Tuning a nanobody against a Rhodobacterales host attachment protein

The target is a host attachment protein from Rhodobacterales, or possibly one domain of it: MKRMQKGAYALIADGARALLVENIGTALAPELAVIRREEQENPPSGAQGTDKPGRMPDPGQGQRSAVENTDWHQLAEDRFAAGIAEMLGKLAQKGAFREIILVAPPKTLAELREKMPGAVRDRVVAEINKDLTGMPLDKIGVRIKEILDEMSG

The starting binder is a nanobody: QVQLQESGGGLVQAGGSLRLSCAASGNISNIYRMGWYRQAPGKEREFVASIFSDGDTNYADSVKGRFTISRDNAKNTVYLQMNSLKPEDTAVYYCAVVIYTRGRYITLTDYWGQGTQVTVSS

Modelled complex:
Amino acid sequence: MKRMQKGAYALIADGARALLVENIGTALAPELAVIRREEQENPPSGAQGTDKPGRMPDPGQGQRSAVENTDWHQLAEDRFAAGIAEMLGKLAQKGAFREIILVAPPKTLAELREKMPGAVRDRVVAEINKDLTGMPLDKIGVRIKEILDEMSG
Amino acid sequence: QVQLQESGGGLVQAGGSLRLSCAASGNISNIYRMGWYRQAPGKEREFVASIFSDGDTNYADSVKGRFTISRDNAKNTVYLQMNSLKPEDTAVYYCAVVIYTRGRYITLTDYWGQGTQVTVSS
């Protein structure tokens, strides 16, 4: 049965915000302490396109502009997920947590899963496919417990 | 705001025992967790053992069965009994205390001791 045990971490994230918490209560009565809060700034589309590292085989003017502007929000989200994965890796190496629950929309979960080091992946005890970043912290703990209970049931 | 006083380090032969102590004082009403970490020369600091305020304990695999963490609640002191010591246990041992603060959010603050040298000779 998967539960958010005392001392377990949870990452609550979407493409632009991340909240890293620890349950300092019990699994049945969670109390979430904030370890870290991250938020990214998405620069304007033109700024994102000026130094994009991607290579185009055909660098025509119009195609360059279209490629530079294509999916800039997704690209920014990819960099954000990589930063989160690196942070979690450093914390895992230091023994900051033994168990972590990932809570994020499907795209963010996929990017985190792809980018996280093995040390973090080995500590993931559950993934919750929901964006809870807008929810008050005291409700997030209760909501995670409810979802995990349903997953175990 | 929190002061940590470590003691008990020293030189010991392999197979021997040492007991480390760490007393916490100052603004300590909200201790969530106390523990021990160690750092050998040229290596990163690594987790050894921890004890929560309710008495639950955790150990690194490398020390399970040999080390025992305990605490004296009245003195806010954590102990690490280290038995069957090996040369690989040679390191500076650091006490750590984690305090929670209730405000707009619950936050955690780590406090670290100065470290005490443990040297295990063959």

Every structure and binding verdict here comes from computation rather than experiment. Residues are numbered sequentially along each chain, not by an antibody convention, and belong to the binder unless marked as the target's.

At the start, CDR1 residues Y32 and R33 engage target strand residue E22. In CDR2, F52, D54 and D56 gather around target loop residue K6. In CDR3, Y100, Y105, I106 and L108 cover a greasy patch including target I24, A33 and V34, while R102 pairs with target E31. Each candidate is compared with the parent sequence, the best design so far.

Problem. Label D54→Q/L108→R as a predicted gain, loss or neutral change in binding.

Solution. Loss. Q54 still touches target K6 but lacks the charge for a salt bridge. L108 lies against target E22, I24 and A33, whereas R108 only grazes that glutamate, suggesting a poor fit for a long, charged side chain. The pose shifts, and D56 also loses target K6.

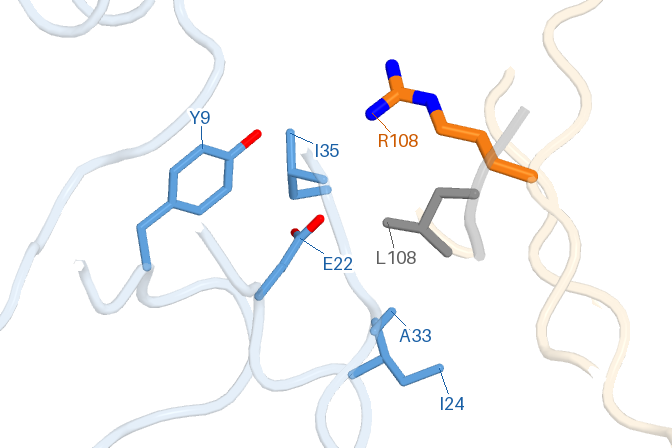
L108→R near target E22, I24 and A33, with the old side chain gray, the new one orange and target residues blue. The close-ups each come from a single predicted structure, whose polar contacts are dashed; the text follows the consensus of the predictions, so the two can differ.

Problem. Is N58→D/Y100→Q/R102→W/I106→G predicted to bind worse than the parent sequence?

Solution. Yes, worse. D58 in CDR2 gains a salt bridge to target R98, but W102 forfeits the one to target E31. Q100 and G106 scarcely reach the greasy patch. The CDR3 losses probably outweigh the new pairing.

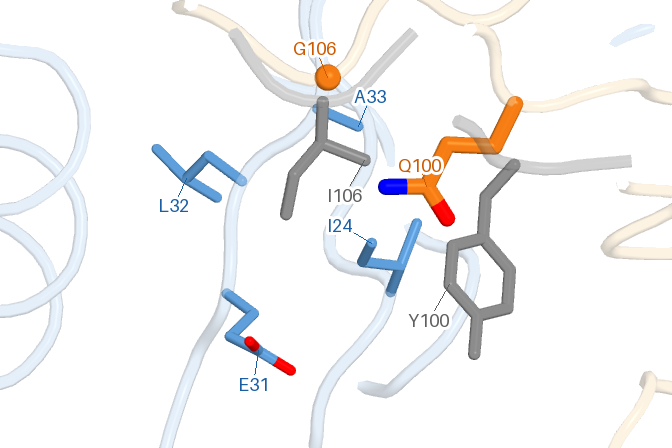
I106→G and Y100→Q near target I24, E31 and A33.

Problem. Does Y100→L/Y105→E/I106→P/D110→Y reduce predicted binding?

Solution. No, it increases it, and this becomes the parent sequence. L100 keeps contact with target I24. E105 still lies against target V34 and L137 and adds a salt bridge to target R37. P106 touches less than isoleucine but retains target A33 and the backbone hydrogen bond to target V34, where L108 now bonds too. Replacing an idle aspartate in CDR3, Y110 hydrogen-bonds to target Y9 and E22 and rests against target I35. No single mutation can claim the credit.

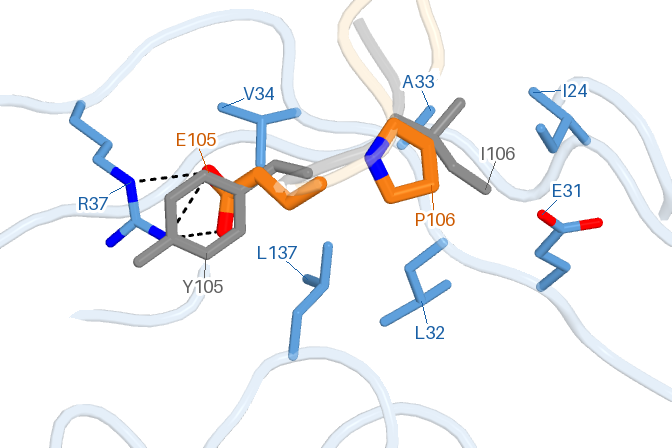
I106→P and Y105→E near target A33, V34, R37 and L137.

Problem. Does L100→Y/P106→Q help or hurt predicted binding?

Solution. It hurts badly, leaving no reliable pose. Tyrosine at 100 suits the starting design, so suspicion falls on glutamine, which is more polar and flexible than the proline beside target A33.

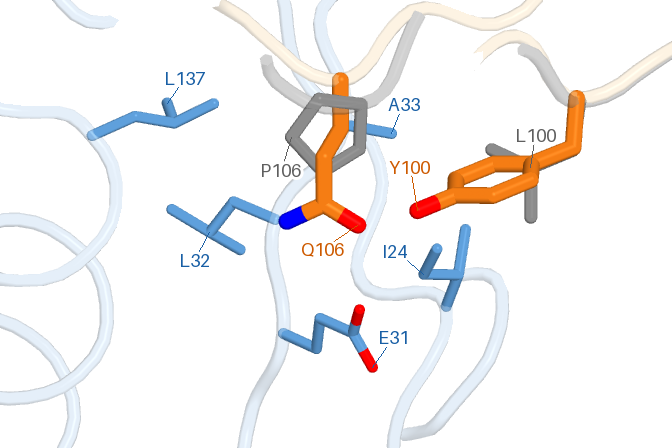
P106→Q and L100→Y near target I24, E31 and A33.

Problem. Is E105→D/L108→F a predicted gain, loss or neutral change?

Solution. A large loss, with no dependable placement of the binder. Shorter aspartate may struggle to reach target R37, and phenylalanine may crowd leucine's niche among target E22, I24, A33 and I35.

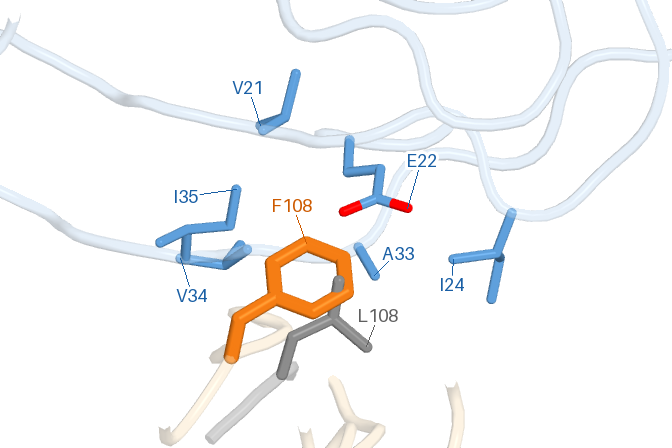
L108→F laid onto the parent's pose, near target E22, I24, A33 and I35.

Problem. Is the binder predicted to be worse after Y32→G/P106→N?

Solution. Yes, far worse, and its position becomes uncertain. Glycine removes the side chain that hydrogen-bonds to target E22 and covers target I24. Asparagine may loosen CDR3 where it meets the target strand.

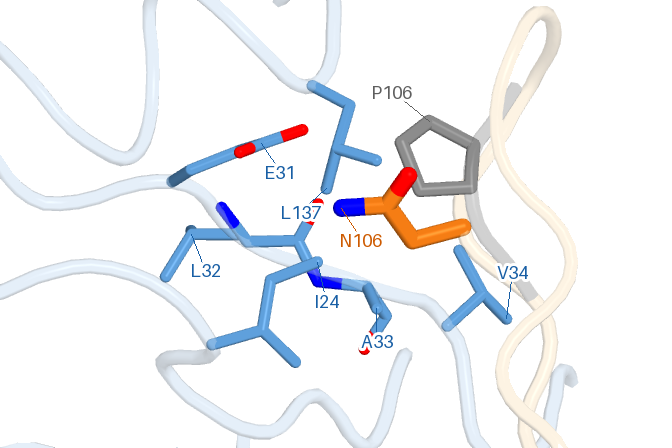
P106→N laid onto the parent's pose, near target A33 and V34.

Problem. Does S29→F/F52→Y reduce predicted binding?

Solution. No, it increases it, and both mutations are kept. Position 29 in CDR1 makes no lasting target contact either way, and Y52 leans on target K6 as phenylalanine does. Several contacts lapse, including the D54 salt bridge to target K6 and the Y32 hydrogen bond to target E22. The contacts do not explain this gain.

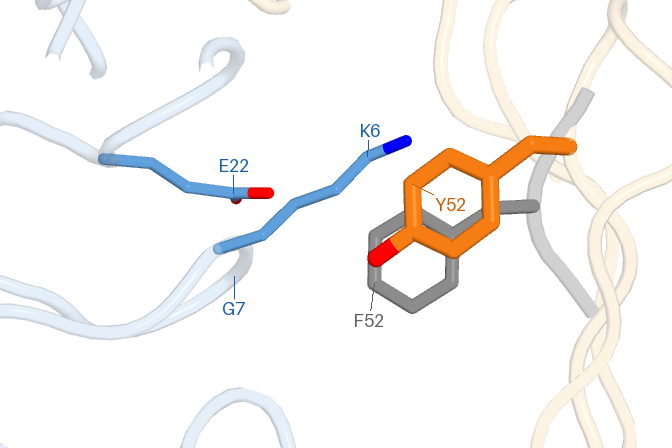
F52→Y near target K6, G7 and E22.

Problem. Does Y32→M/Y110→N help or hurt in the model?

Solution. It hurts greatly, and no convincing complex emerges. Methionine lacks the hydroxyl with which Y32 can bond to the backbone of target I24. Asparagine is probably too short to link target Y9, E22 and I35 as Y110 does.

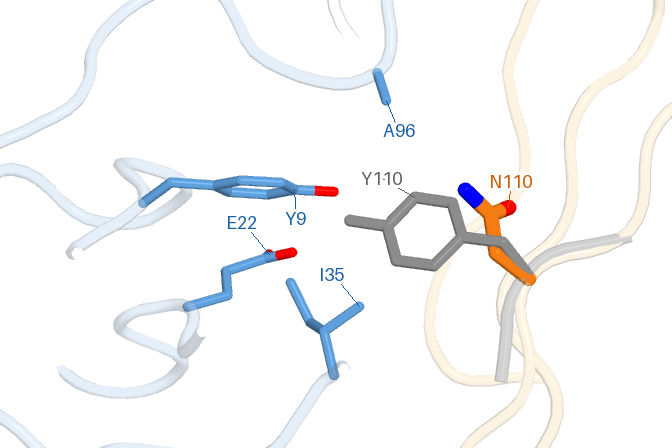
Y110→N laid onto the parent's pose, near target Y9, E22 and I35.

Problem. Label P106→I/Y110→D as a predicted gain, loss or neutral change.

Solution. A large loss. Both positions revert to their starting residues. I106 keeps the backbone bond to target V34 but loses the contact with target A33. D110 gives up all of tyrosine's contacts, and framework W112 leaves target A96. Proline, tyrosine or both evidently matter.

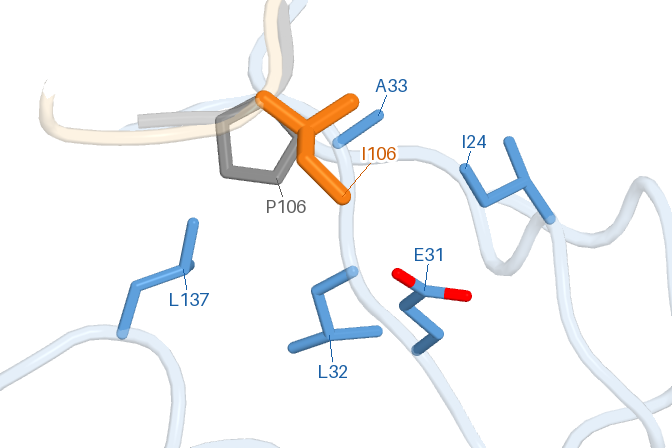
P106→I near target I24, E31 and A33.

Problem. Is D56→L/P106→T expected to bind worse than the parent sequence?

Solution. Yes, much worse, with no trustworthy pose. Leucine cannot maintain the salt bridge to target K6, and threonine lacks the ring that may hold CDR3 in shape against target A33 and V34.

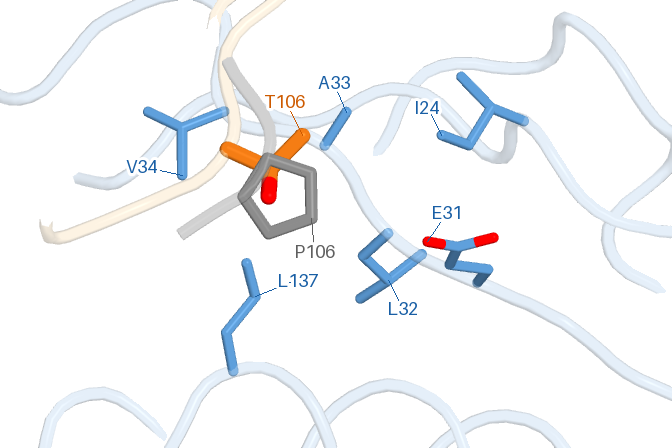
P106→T laid onto the parent's pose, near target A33 and V34.

Problem. Does I28→V/N58→D reduce predicted binding?

Solution. No, it increases it, giving a new parent sequence. Position 28 in CDR1 stays clear of the target. N58 has no stable partner, but D58 forms a salt bridge with target loop residue R98, this time with CDR3 undisturbed. That pairing is the likelier cause, though the mutations are not separated.

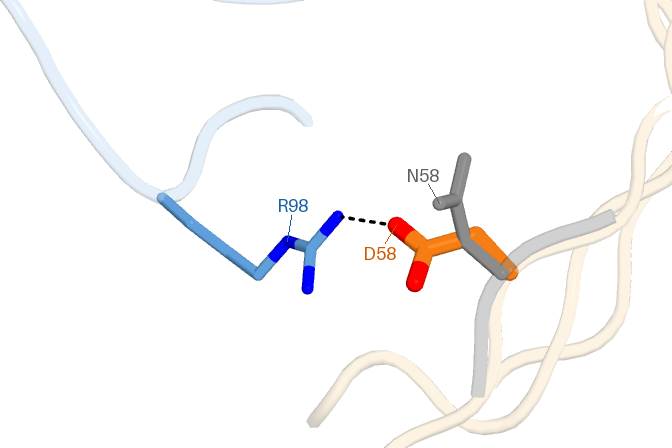
N58→D beside target R98.

Problem. Does L100→T/L108→A help or hurt predicted binding?

Solution. It hurts. T100 still meets target I24. A108 keeps the backbone bond to target V34 but loses leucine's contacts with target E22, I24, A33 and I35, probably leaving the niche underfilled.

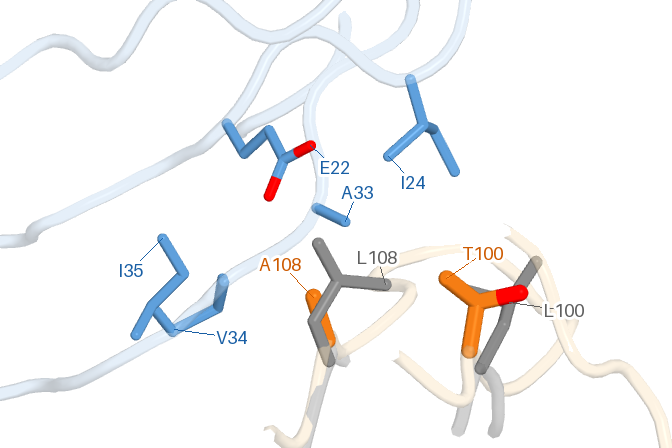
L108→A and L100→T near target E22, I24, A33 and I35.

Problem. Is R33→S/Y110→D a gain, a loss or neutral for modelled binding?

Solution. A large loss, and the binder cannot be placed with confidence. Both original side chains hold target E22, arginine by a salt bridge and tyrosine by a hydrogen bond. Serine is short and uncharged, and aspartate may repel that glutamate.

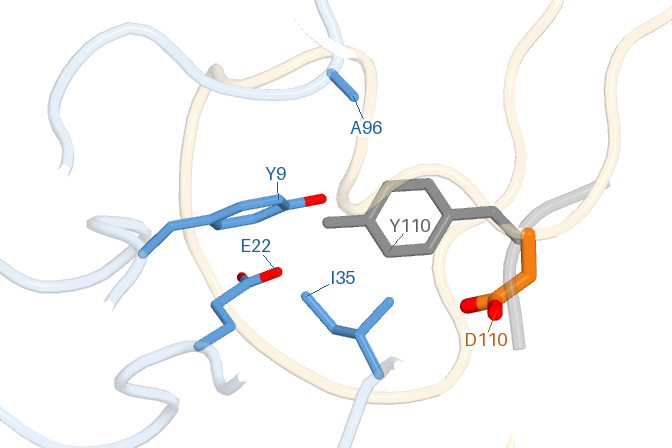
Y110→D laid onto the parent's pose, near target Y9, E22 and I35.

Problem. Is Y32→N/R102→K/E105→L/Y110→L predicted to be a worse binder than the parent sequence?

Solution. Yes, it is worse. N32 only brushes target I24, and K102 loses target E31 despite keeping a positive charge. L105 touches target V34 and L137 but cannot pair with target R37. L110 gives up the hydrogen bonds to target Y9 and E22. Greasy contact seemingly cannot replace these polar links.

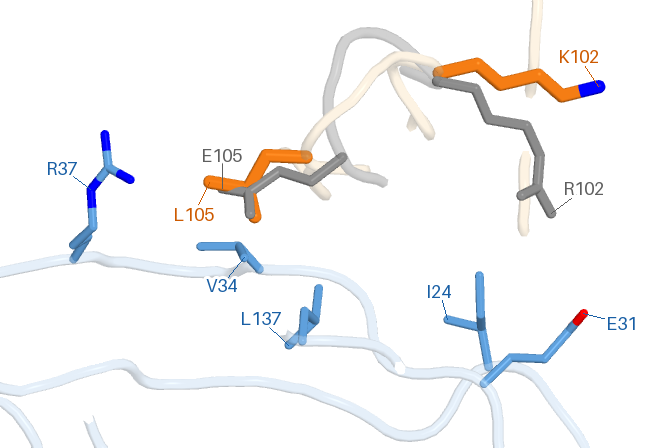
E105→L and R102→K near target E31, V34, R37 and L137.

Problem. Does D58→W/E105→Y reduce predicted binding?

Solution. Yes, sharply. W58 lies against target R98 and Y105 against target V34, but the salt bridges to target R98 and R37 are gone. D54 regains target K6, which apparently does not compensate.

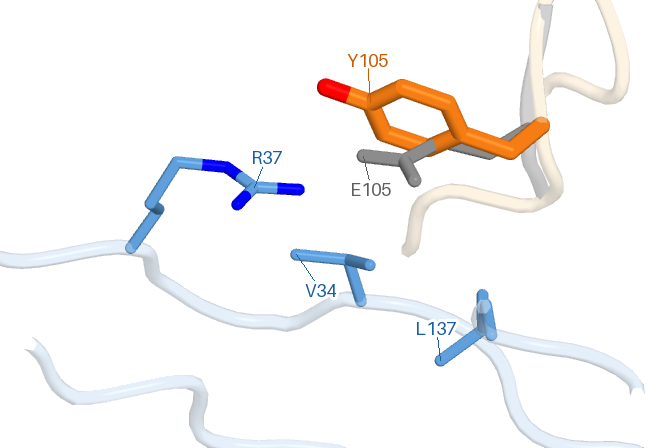
E105→Y near target V34, R37 and L137.

The best design carries I28→V/S29→F/F52→Y/N58→D/Y100→L/Y105→E/I106→P/D110→Y and is predicted to bind far better than the start, with a confidently modelled interface.

Its sequence is: QVQLQESGGGLVQAGGSLRLSCAASGNVFNIYRMGWYRQAPGKEREFVASIYSDGDTDYADSVKGRFTISRDNAKNTVYLQMNSLKPEDTAVYYCAVVILTRGREPTLTYYWGQGTQVTVSS

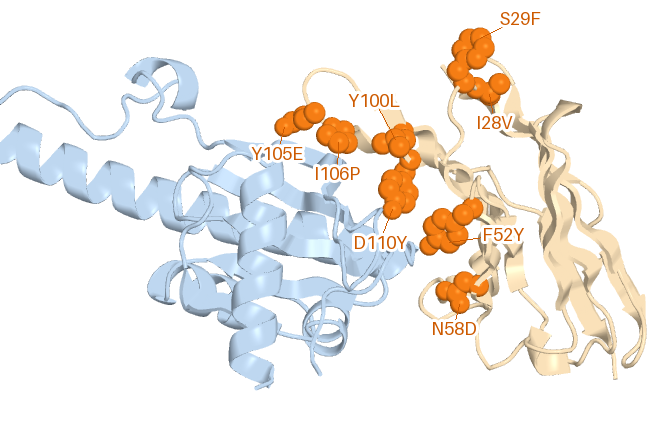
The whole final complex, with the target pale blue, the binder pale orange and side chains that differ from the start as orange spheres.

The predictions favor a CDR3 whose backbone bonds to target V34, with proline at 106, leucine filling the niche at 108 and tyrosine at 110 reaching target Y9, E22 and I35. Y32 and L100 cover target I24, and Y52 rests against target K6. Around this core they favor matched charges: acids at 56, 58 and 105 for target K6, R98 and R37, and arginines at 33 and 102 for target E22 and E31. Framework residues, including E44, R45 and W112, extend the interface to target R123, K94 and A96.

Because mutations always come in groups, these preferences are inferences. The predictions argue against replacing P106 or either tyrosine at 32 and 110, making 108 smaller, bulkier or charged, and trading salt bridges for greasy contact.